Q: The target is KhpA, a small bacterial RNA-binding protein. The binder is an antibody Fv, one heavy and one light variable domain.
Target sequence: MKDLVEFIAKSLVDHPEEVRVDEVRRGEATVVELRVAPDDLGRVIGRQGRTARAMRNLIAAAERGGSRTILDILD
Starting binder, heavy chain then light chain: VH: QVQLKQSGPGLVQPGGSLSITCTVSGFSSTNSATHWVRQSPGKGLEWLGVIRLVGGIRYNTPFTSRLSINKDNSKSQVFFKMNSLQSNDTAIYYCAREDDGGISYLGYWGQGTLVTVSA VL: DIQMTQSPVILSVSPGERVSFSCRASQSINDLLHWYQQRTNGSPRLLIKYADDLQSGIPSRFSGSGSGTDFTLSINSVESEDIADYYCQQSIRSPYTFGAGTKLELK

Co-folded model of the target and the binder:
């Protein structure tokens, strides 16, 4: 999941060199923490949050097994 | 229907501490978050911080040294603690819940907790 | 921090009139602008999210528009229950900041 989120985020933003993605286990869920340059937050969120929602849907579709993966967009 | 219920009002002496419990009932999304916002005559509505149901915590920078937000997911509770209160911390304190995670619009609000810092 | 400037401070109108509330951001916030209503002694209530998306349960007389830095909330026919303070809030980056509000009152 980390590599998928990183690839997508780098494709969306103006400053791909500032993209950082970490995975953190929290209980039964894995949290993928995404950080981008401040000026790039709008690009990863998208109009009406649709880009962020699309990334969450893609992560949910790519999940295998019983573990839940959560995307957390940090600033 | 989501409801947020806050613990009752407080009187705090200067230098004292404030604790508020926010209990959330109804719908619970794994991608939700609880925000804390206060409202005062001097500064209006002021965002203080956020804790995610699953995820991290962020504080508004001026409050980082004296604000602590915690949770107990098994009880659907979020705990707000702020130390070193002064008179300009007199405000109504709200917990609020975003409707769809990660976007930080606040679809549900608690009833507010009036906190008075008296001389 | 992103500053949110609301104007006017007070709107005074007669029932049935159309009113508009202005909100300006100090830098582009795309469409990540949300509007709240607060009645006397009440908590804020979300009216509109994403500049123009009406929250479920909010009357259709409310609408929003704008993107970038300039945003408008409109009530196409004001009712007495609409007497309240109205706030805008940006969510593009923390700290998530609010405008100072516009008070709606009836003549």
What does the site look like?

A: It combines an apolar patch (L41, G42, I45), a basic loop around R47 and Q48, strands with V24, V31 and I70, and an acidic end with D72 and D75. D39 adds another negative charge. Binding verdicts here rest on interface scores from predicted structures, so poses and outcomes alike are computed, not measured. H: and L: mark binder residues, numbered straight along each chain; residues without a prefix belong to the target.

Q: Take the starting design as the template. H:D100, in CDR-H3, forms a salt bridge with R53, and L:L32, in CDR-L1, packs against I45. Could you give me your best estimate of whether D to T at position H:100 plus L to F at position L:32 strengthens, weakens or preserves binding to the target?

A: Weakens, by this estimate, so the template stays. Neither new side chain is placed confidently enough to read its contacts. Threonine has no charge to offer R53, which may contribute, but the two mutations can't be separated.

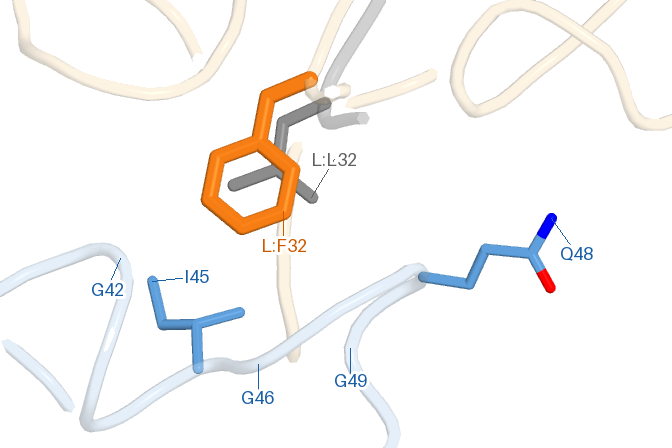
L to F at position L:32, with the old side chain gray, the new one orange and target residues blue, including I45, Q48 and G49. In every panel, a dashed line is a polar contact in that particular model; the text goes by what most predictions agree on, which may be fewer bonds.

Q: Next, N to D at position H:31 and V to A at position H:54. H:N31, in CDR-H1, rests on R56; H:V54, in CDR-H2, packs on I70. How does the pair look for binding?

A: Very promising: predicted binding improves by a large margin, and this variant becomes the template. The pose shifts. H:D31 has no steady contact, while H:A54 packs on V24, V31 and E33. H:L53 now reaches V31 and I70, and H:R52 reaches L74. The H:D100 salt bridge with R53 and the L:I92 contact with G42 are lost. The smaller alanine may let this loop settle on the strand, though the mutations arrived together.

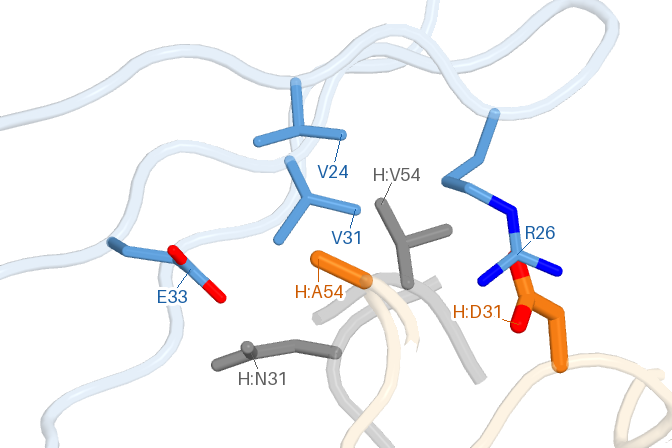
V to A at position H:54 and N to D at position H:31, with the old binder laid onto the new pose, near V24, V31 and E33.

Q: Now T to V at position H:34 and G to N at position H:101. H:T34 has no steady contact, and the backbone of H:G101 hydrogen-bonds to R56. Would this compromise the hold of the binder on the target?

A: Unlikely; the predicted hold stays about the same, and the template is kept. H:V34 still touches nothing steadily, and H:N101 is merely near R56. On the light chain, L:R93 gains a salt bridge with D39 while L:Y96 loses its packing on D75. Those changes may offset each other.

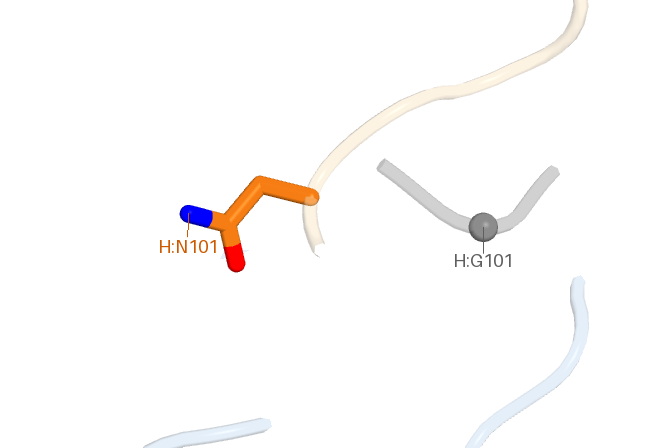
G to N at position H:101, with the old binder laid onto the new pose and no target residue close enough to be drawn.

Q: On the light chain, D to T at position L:31 and S to T at position L:94. L:D31 pairs with R47 and hydrogen-bonds to the backbone of Q48; L:S94, in CDR-L3, hydrogen-bonds to D75 through both backbone and side chain. Does this make a weaker binder of the target?

A: Yes, much weaker, as predicted; the template stands. L:T31 has no steady contact, and L:T94 is only close to D75. L:L32 gains packing on L41 and L:Y50 on I45, evidently not enough to compensate. Losing the negative charge facing R47 is a likely part of the cost, though the second mutation may share it.

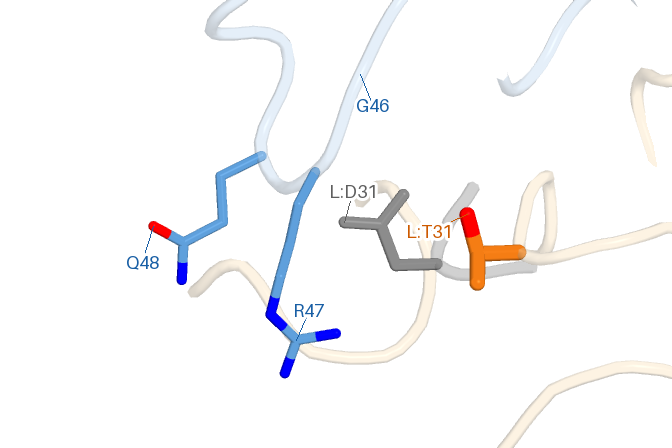
D to T at position L:31, near G46, R47 and Q48.

Q: Back to the heavy chain: D to N at position H:31, restoring the starting residue, and R to M at position H:58. H:D31 has no steady contact, while H:R58, in CDR-H2, forms a salt bridge with D75. Give a verdict: is predicted binding tighter, looser, or the same?

A: Much looser, by prediction, so the template is unchanged. H:N31 now packs on I70, but H:M58 only sits near D75. Methionine is uncharged and can't replace that salt bridge, a plausible reason, though the variant doesn't isolate it.

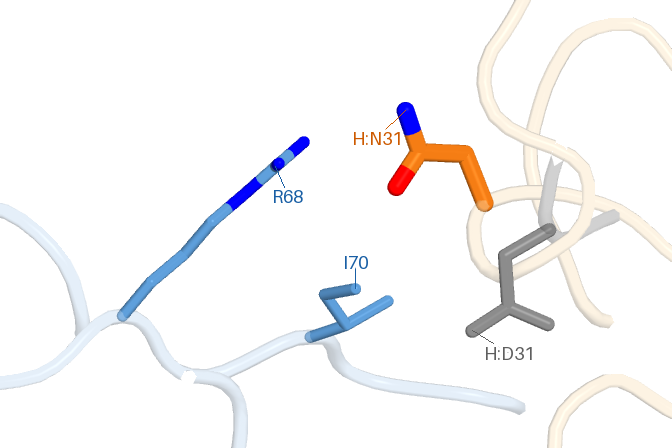
D to N at position H:31, with the old binder laid onto the new pose, near R68 and I70.

Q: G to N at position H:101 returns, now with Y to K at position L:96. The backbone of H:G101 hydrogen-bonds to R56; L:Y96, in CDR-L3, hydrogen-bonds to and packs on D75. What is your best estimate: does this strengthen, weaken or preserve binding?

A: Strengthens, by this estimate, and the variant becomes the template. H:N101 keeps the backbone bond and adds packing on D72. L:K96 forms a salt bridge with D75. L:R93 also pairs with D39, and L:D31 and the backbone of L:Y50 hydrogen-bond to Q48. Lysine's positive charge suits D75, and H:G101N made little difference in its earlier pairing, which hints at L:K96 without proving it.

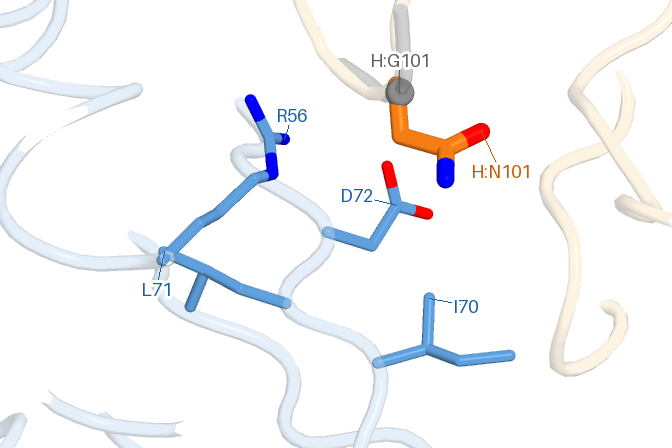
G to N at position H:101, near R56, I70, L71 and D72.

Q: How do S to E at position L:91 and R to H at position L:93 look for binding? L:S91 is only near L41, and L:R93 holds the salt bridge with D39.

A: Poor; predicted binding deteriorates, and the template holds. L:E91 lies near L41 and I45 without firm contact, and L:H93 is merely close to P38 and D39. Hydrogen bonds from L:D31 and L:Y50 to Q48 disappear, as does the backbone one from L:S94 to D75. Histidine, usually neutral, is probably a poorer partner for D39 than arginine, but the loss can't be assigned to one mutation.

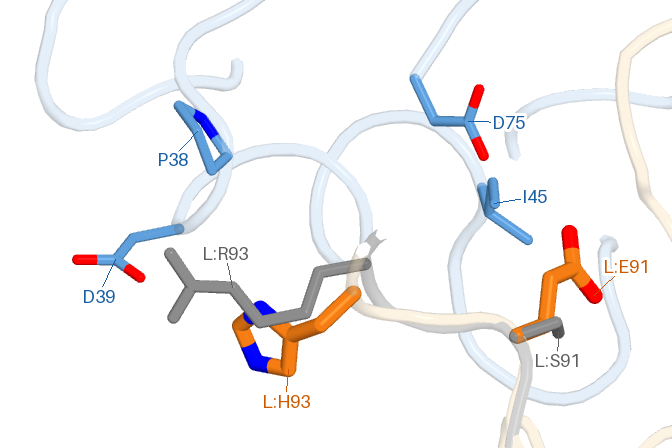
R to H at position L:93 and S to E at position L:91, near P38, D39, I45 and D75.

Q: A single mutation: I to N at position H:103, in CDR-H3, where isoleucine packs on I45. Would it compromise the hold on the target?

A: Unlikely; the hold is predicted to tighten, and this variant is the new template. H:N103 still packs on I45. H:R52 swaps its salt bridge with D72 and packing on L74 for a salt bridge with D75, packing on D72 and a hydrogen bond to the backbone of I73. H:A54 lets go of V24. The predicted gain belongs to this mutation, but the contacts don't clearly explain it.

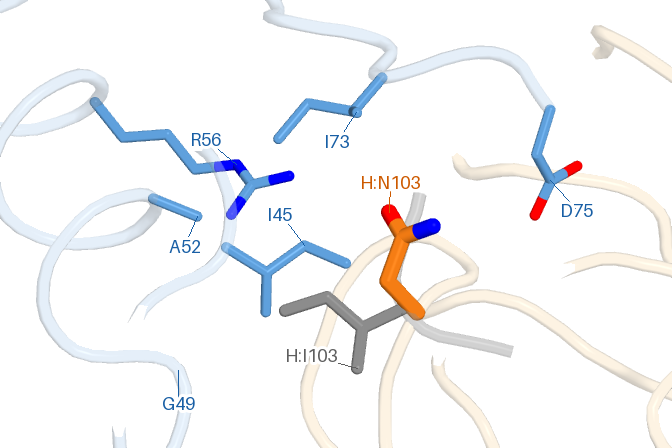
I to N at position H:103, near I45, G49, A52, R56, I73 and D75.

Q: Consider R to W at position H:52 and N to Y at position H:101. H:R52 has the D75, D72 and I73 contacts just described; the side chain of H:N101 hydrogen-bonds to D72 and to the backbone of L71. Does this make a weaker binder?

A: Yes, far weaker in the prediction, and the template remains. Neither aromatic residue is confidently placed. Tryptophan carries no charge to answer the acidic end, a likely factor, though tyrosine came along with it.

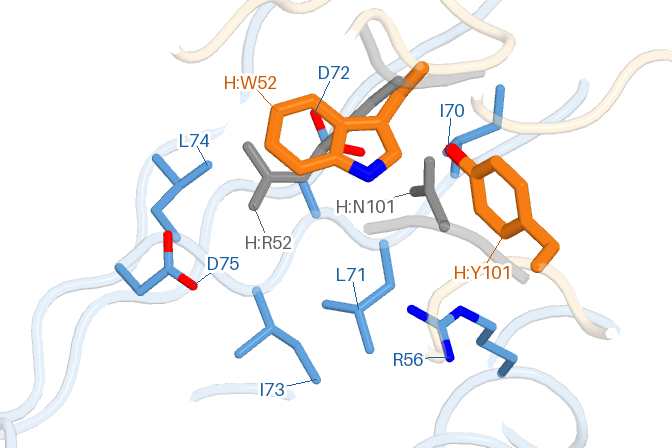
R to W at position H:52 and N to Y at position H:101, laid onto the earlier design's pose, near R56, D72, I73 and D75.

Q: Position L:32 again, this time L to W, with D to S at position L:31. L:L32 packs on I45; L:D31 packs on R47 and hydrogen-bonds to the backbone of Q48. Is predicted binding tighter, looser, or the same?

A: Much looser, according to the model; the template stays. L:W32 spreads over L41, G42 and I45, and L:S31 hydrogen-bonds to R47. H:R52 returns to D72 and L74, giving up D75 and I73, and H:A54 regains V24. Serine lacks aspartate's charge beside R47, which may outweigh the added aromatic contact, but the pair leaves that open.

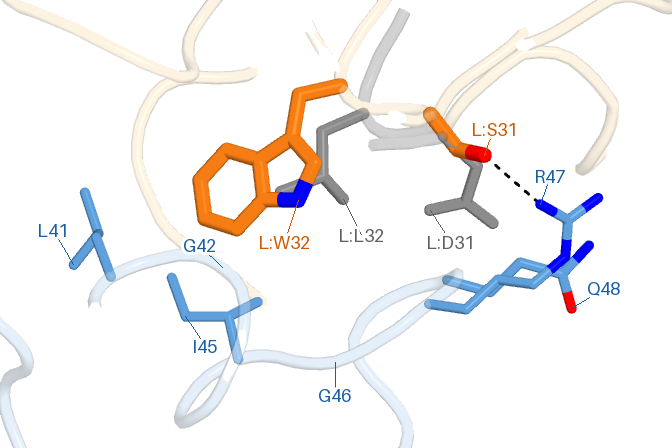
L to W at position L:32 and D to S at position L:31, near L41, I45, R47 and Q48.

Q: One mutation alone: Y to H at position L:50, in CDR-L2, where tyrosine packs on Q48. Your best estimate: stronger, weaker or preserved binding?

A: Weaker, by this estimate, so the template is kept. L:H50 still packs on Q48 and even adds a backbone hydrogen bond to it. H:R52 again moves from D75 and I73 to D72 and L74, while H:A54 regains V24. Histidine is the cause of the predicted loss, but the contacts don't show why.

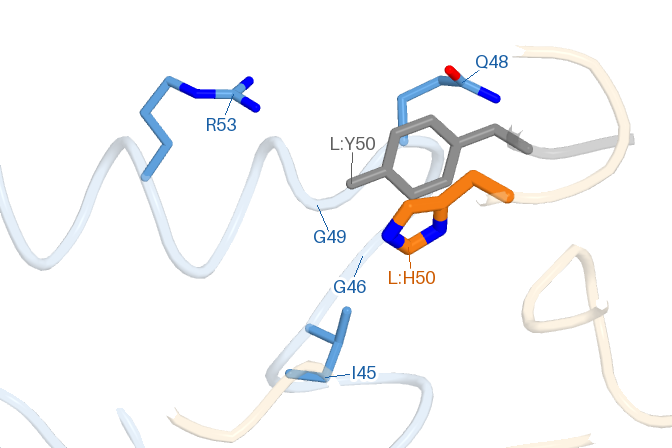
Y to H at position L:50, near I45, G46, Q48, G49 and R53.

Q: Three together: G to T at position H:56, L to F at position H:106 and N to Q at position L:30. H:G56 is only near R26 and D72, H:L106 has no steady contact, and L:N30 is just close to G42. How does this look for binding?

A: Promising: predicted binding improves, and this becomes the template. H:T56 hydrogen-bonds to E33 and packs on L74. L:Q30 packs on G42 and hydrogen-bonds to its backbone. H:F106 still has no steady contact. H:R52 is back on D72 and L74, without its D75 and I73 contacts, and H:A54 trades I70 for V24. The new polar side chains plausibly help, but no single mutation can take the credit.

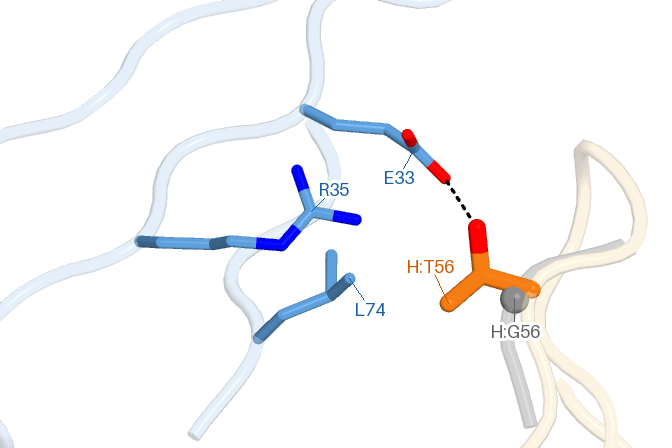
G to T at position H:56, with the old binder laid onto the new pose, near E33, R35 and L74.

Q: Would T to E at position H:30 and R to K at position H:58 compromise the hold? H:T30 is only near R68, while the side chain of H:R58 hydrogen-bonds to the backbone of D75.

A: Unlikely; the hold is predicted to stay about the same, and the template is retained. H:E30 makes no steady contact. H:K58 keeps the hydrogen bond, and its retained positive charge probably explains why the swap is tolerated.

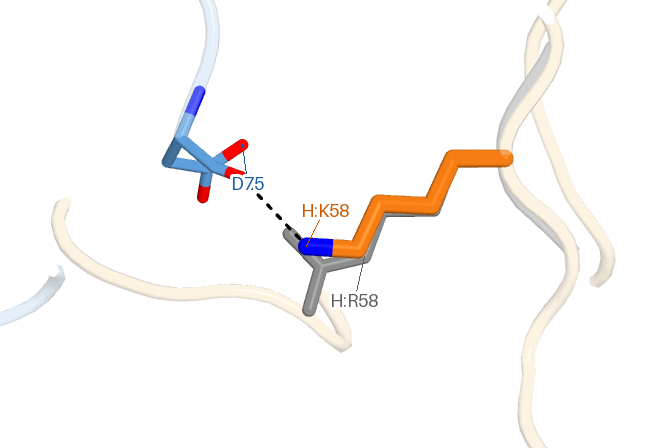
R to K at position H:58, near D75.

Q: Does N to S at position H:101, on its own, make a weaker binder? The asparagine packs on R56 and hydrogen-bonds to it through its backbone.

A: No, predicted binding is about unchanged, and the template stays. H:S101 is only near R56 and D72. Those contacts therefore seem to matter little, and a small polar residue appears sufficient.

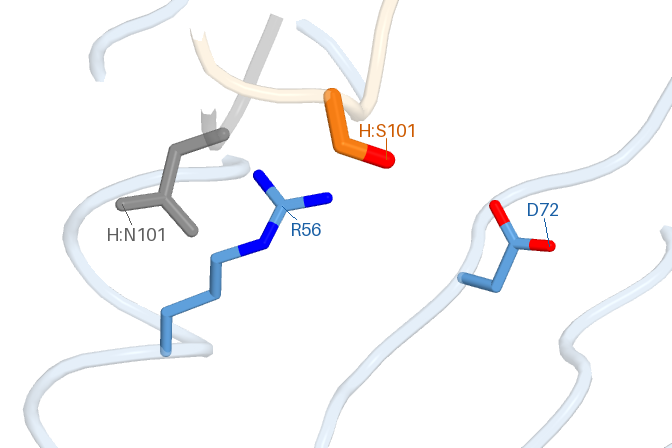
N to S at position H:101, near R56 and D72.

Q: Give a verdict on R to H at position H:52 with R to L at position L:93. H:R52 pairs with D72 and packs on L74; L:R93 pairs with D39 and packs on P38.

A: Looser, by prediction; the template stands. H:H52 still hydrogen-bonds to D72 and packs on D72 and L74, and L:L93 keeps P38, but both salt bridges are gone. L:Q30 loses its hydrogen bond to G42, L:I92 its packing there, and L:L32 its contact with I45. Less positive charge facing the aspartates is the likely reason, with the share of each mutation unknown.

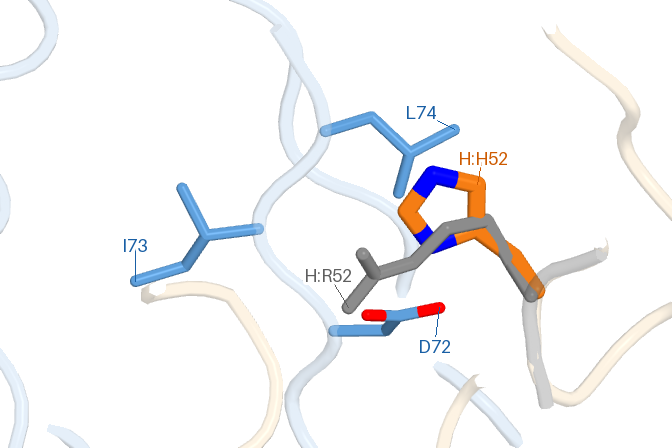
R to H at position H:52, near D72, I73 and L74.

Q: Which design is best overall, then?

A: The variant with H:T56, H:F106 and L:Q30, which also carries H:D31, H:A54, H:N101, H:N103 and L:K96. It is predicted to bind far better than the starting design.
Best design, heavy chain then light chain: VH: QVQLKQSGPGLVQPGGSLSITCTVSGFSSTDSATHWVRQSPGKGLEWLGVIRLAGTIRYNTPFTSRLSINKDNSKSQVFFKMNSLQSNDTAIYYCAREDDNGNSYFGYWGQGTLVTVSA VL: DIQMTQSPVILSVSPGERVSFSCRASQSIQDLLHWYQQRTNGSPRLLIKYADDLQSGIPSRFSGSGSGTDFTLSINSVESEDIADYYCQQSIRSPKTFGAGTKLELK

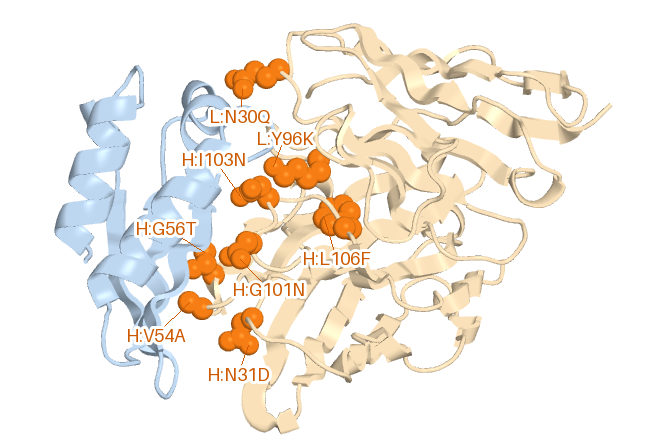
The whole final complex, target pale blue and binder pale orange, with the side chains that differ from the start as orange spheres.

Q: What does this target want from a binder?

A: The predictions favor positive charge facing its aspartates: arginine at H:52 for D72, arginine at L:93 for D39, lysine at L:96 for D75, and arginine or lysine at H:58. Every variant that removes charge at H:52, H:58 or L:93 is predicted to be worse, though always with a second mutation present. The basic loop favors aspartate at L:31; threonine and serine both accompany large predicted losses, again in pairs. L:D52 also pairs with R47 but is never varied.

Along the strand, a small apolar residue at H:54 beside H:L53 fits the best pose, with threonine at H:56 reaching E33 and L74. Around I45, leucine at L:32 is the safer choice, since both larger aromatics appear in variants predicted to be weaker. Asparagine at H:103 and tyrosine at L:50 have the clearest support, each from a mutation tested alone, even though the contacts don't explain why. H:101 tolerates glycine, asparagine or serine; tyrosine there is doubtful, having been tried only alongside H:W52. What to avoid is giving up a charge that faces an opposite one, or assuming that extra contacts will bring a better prediction.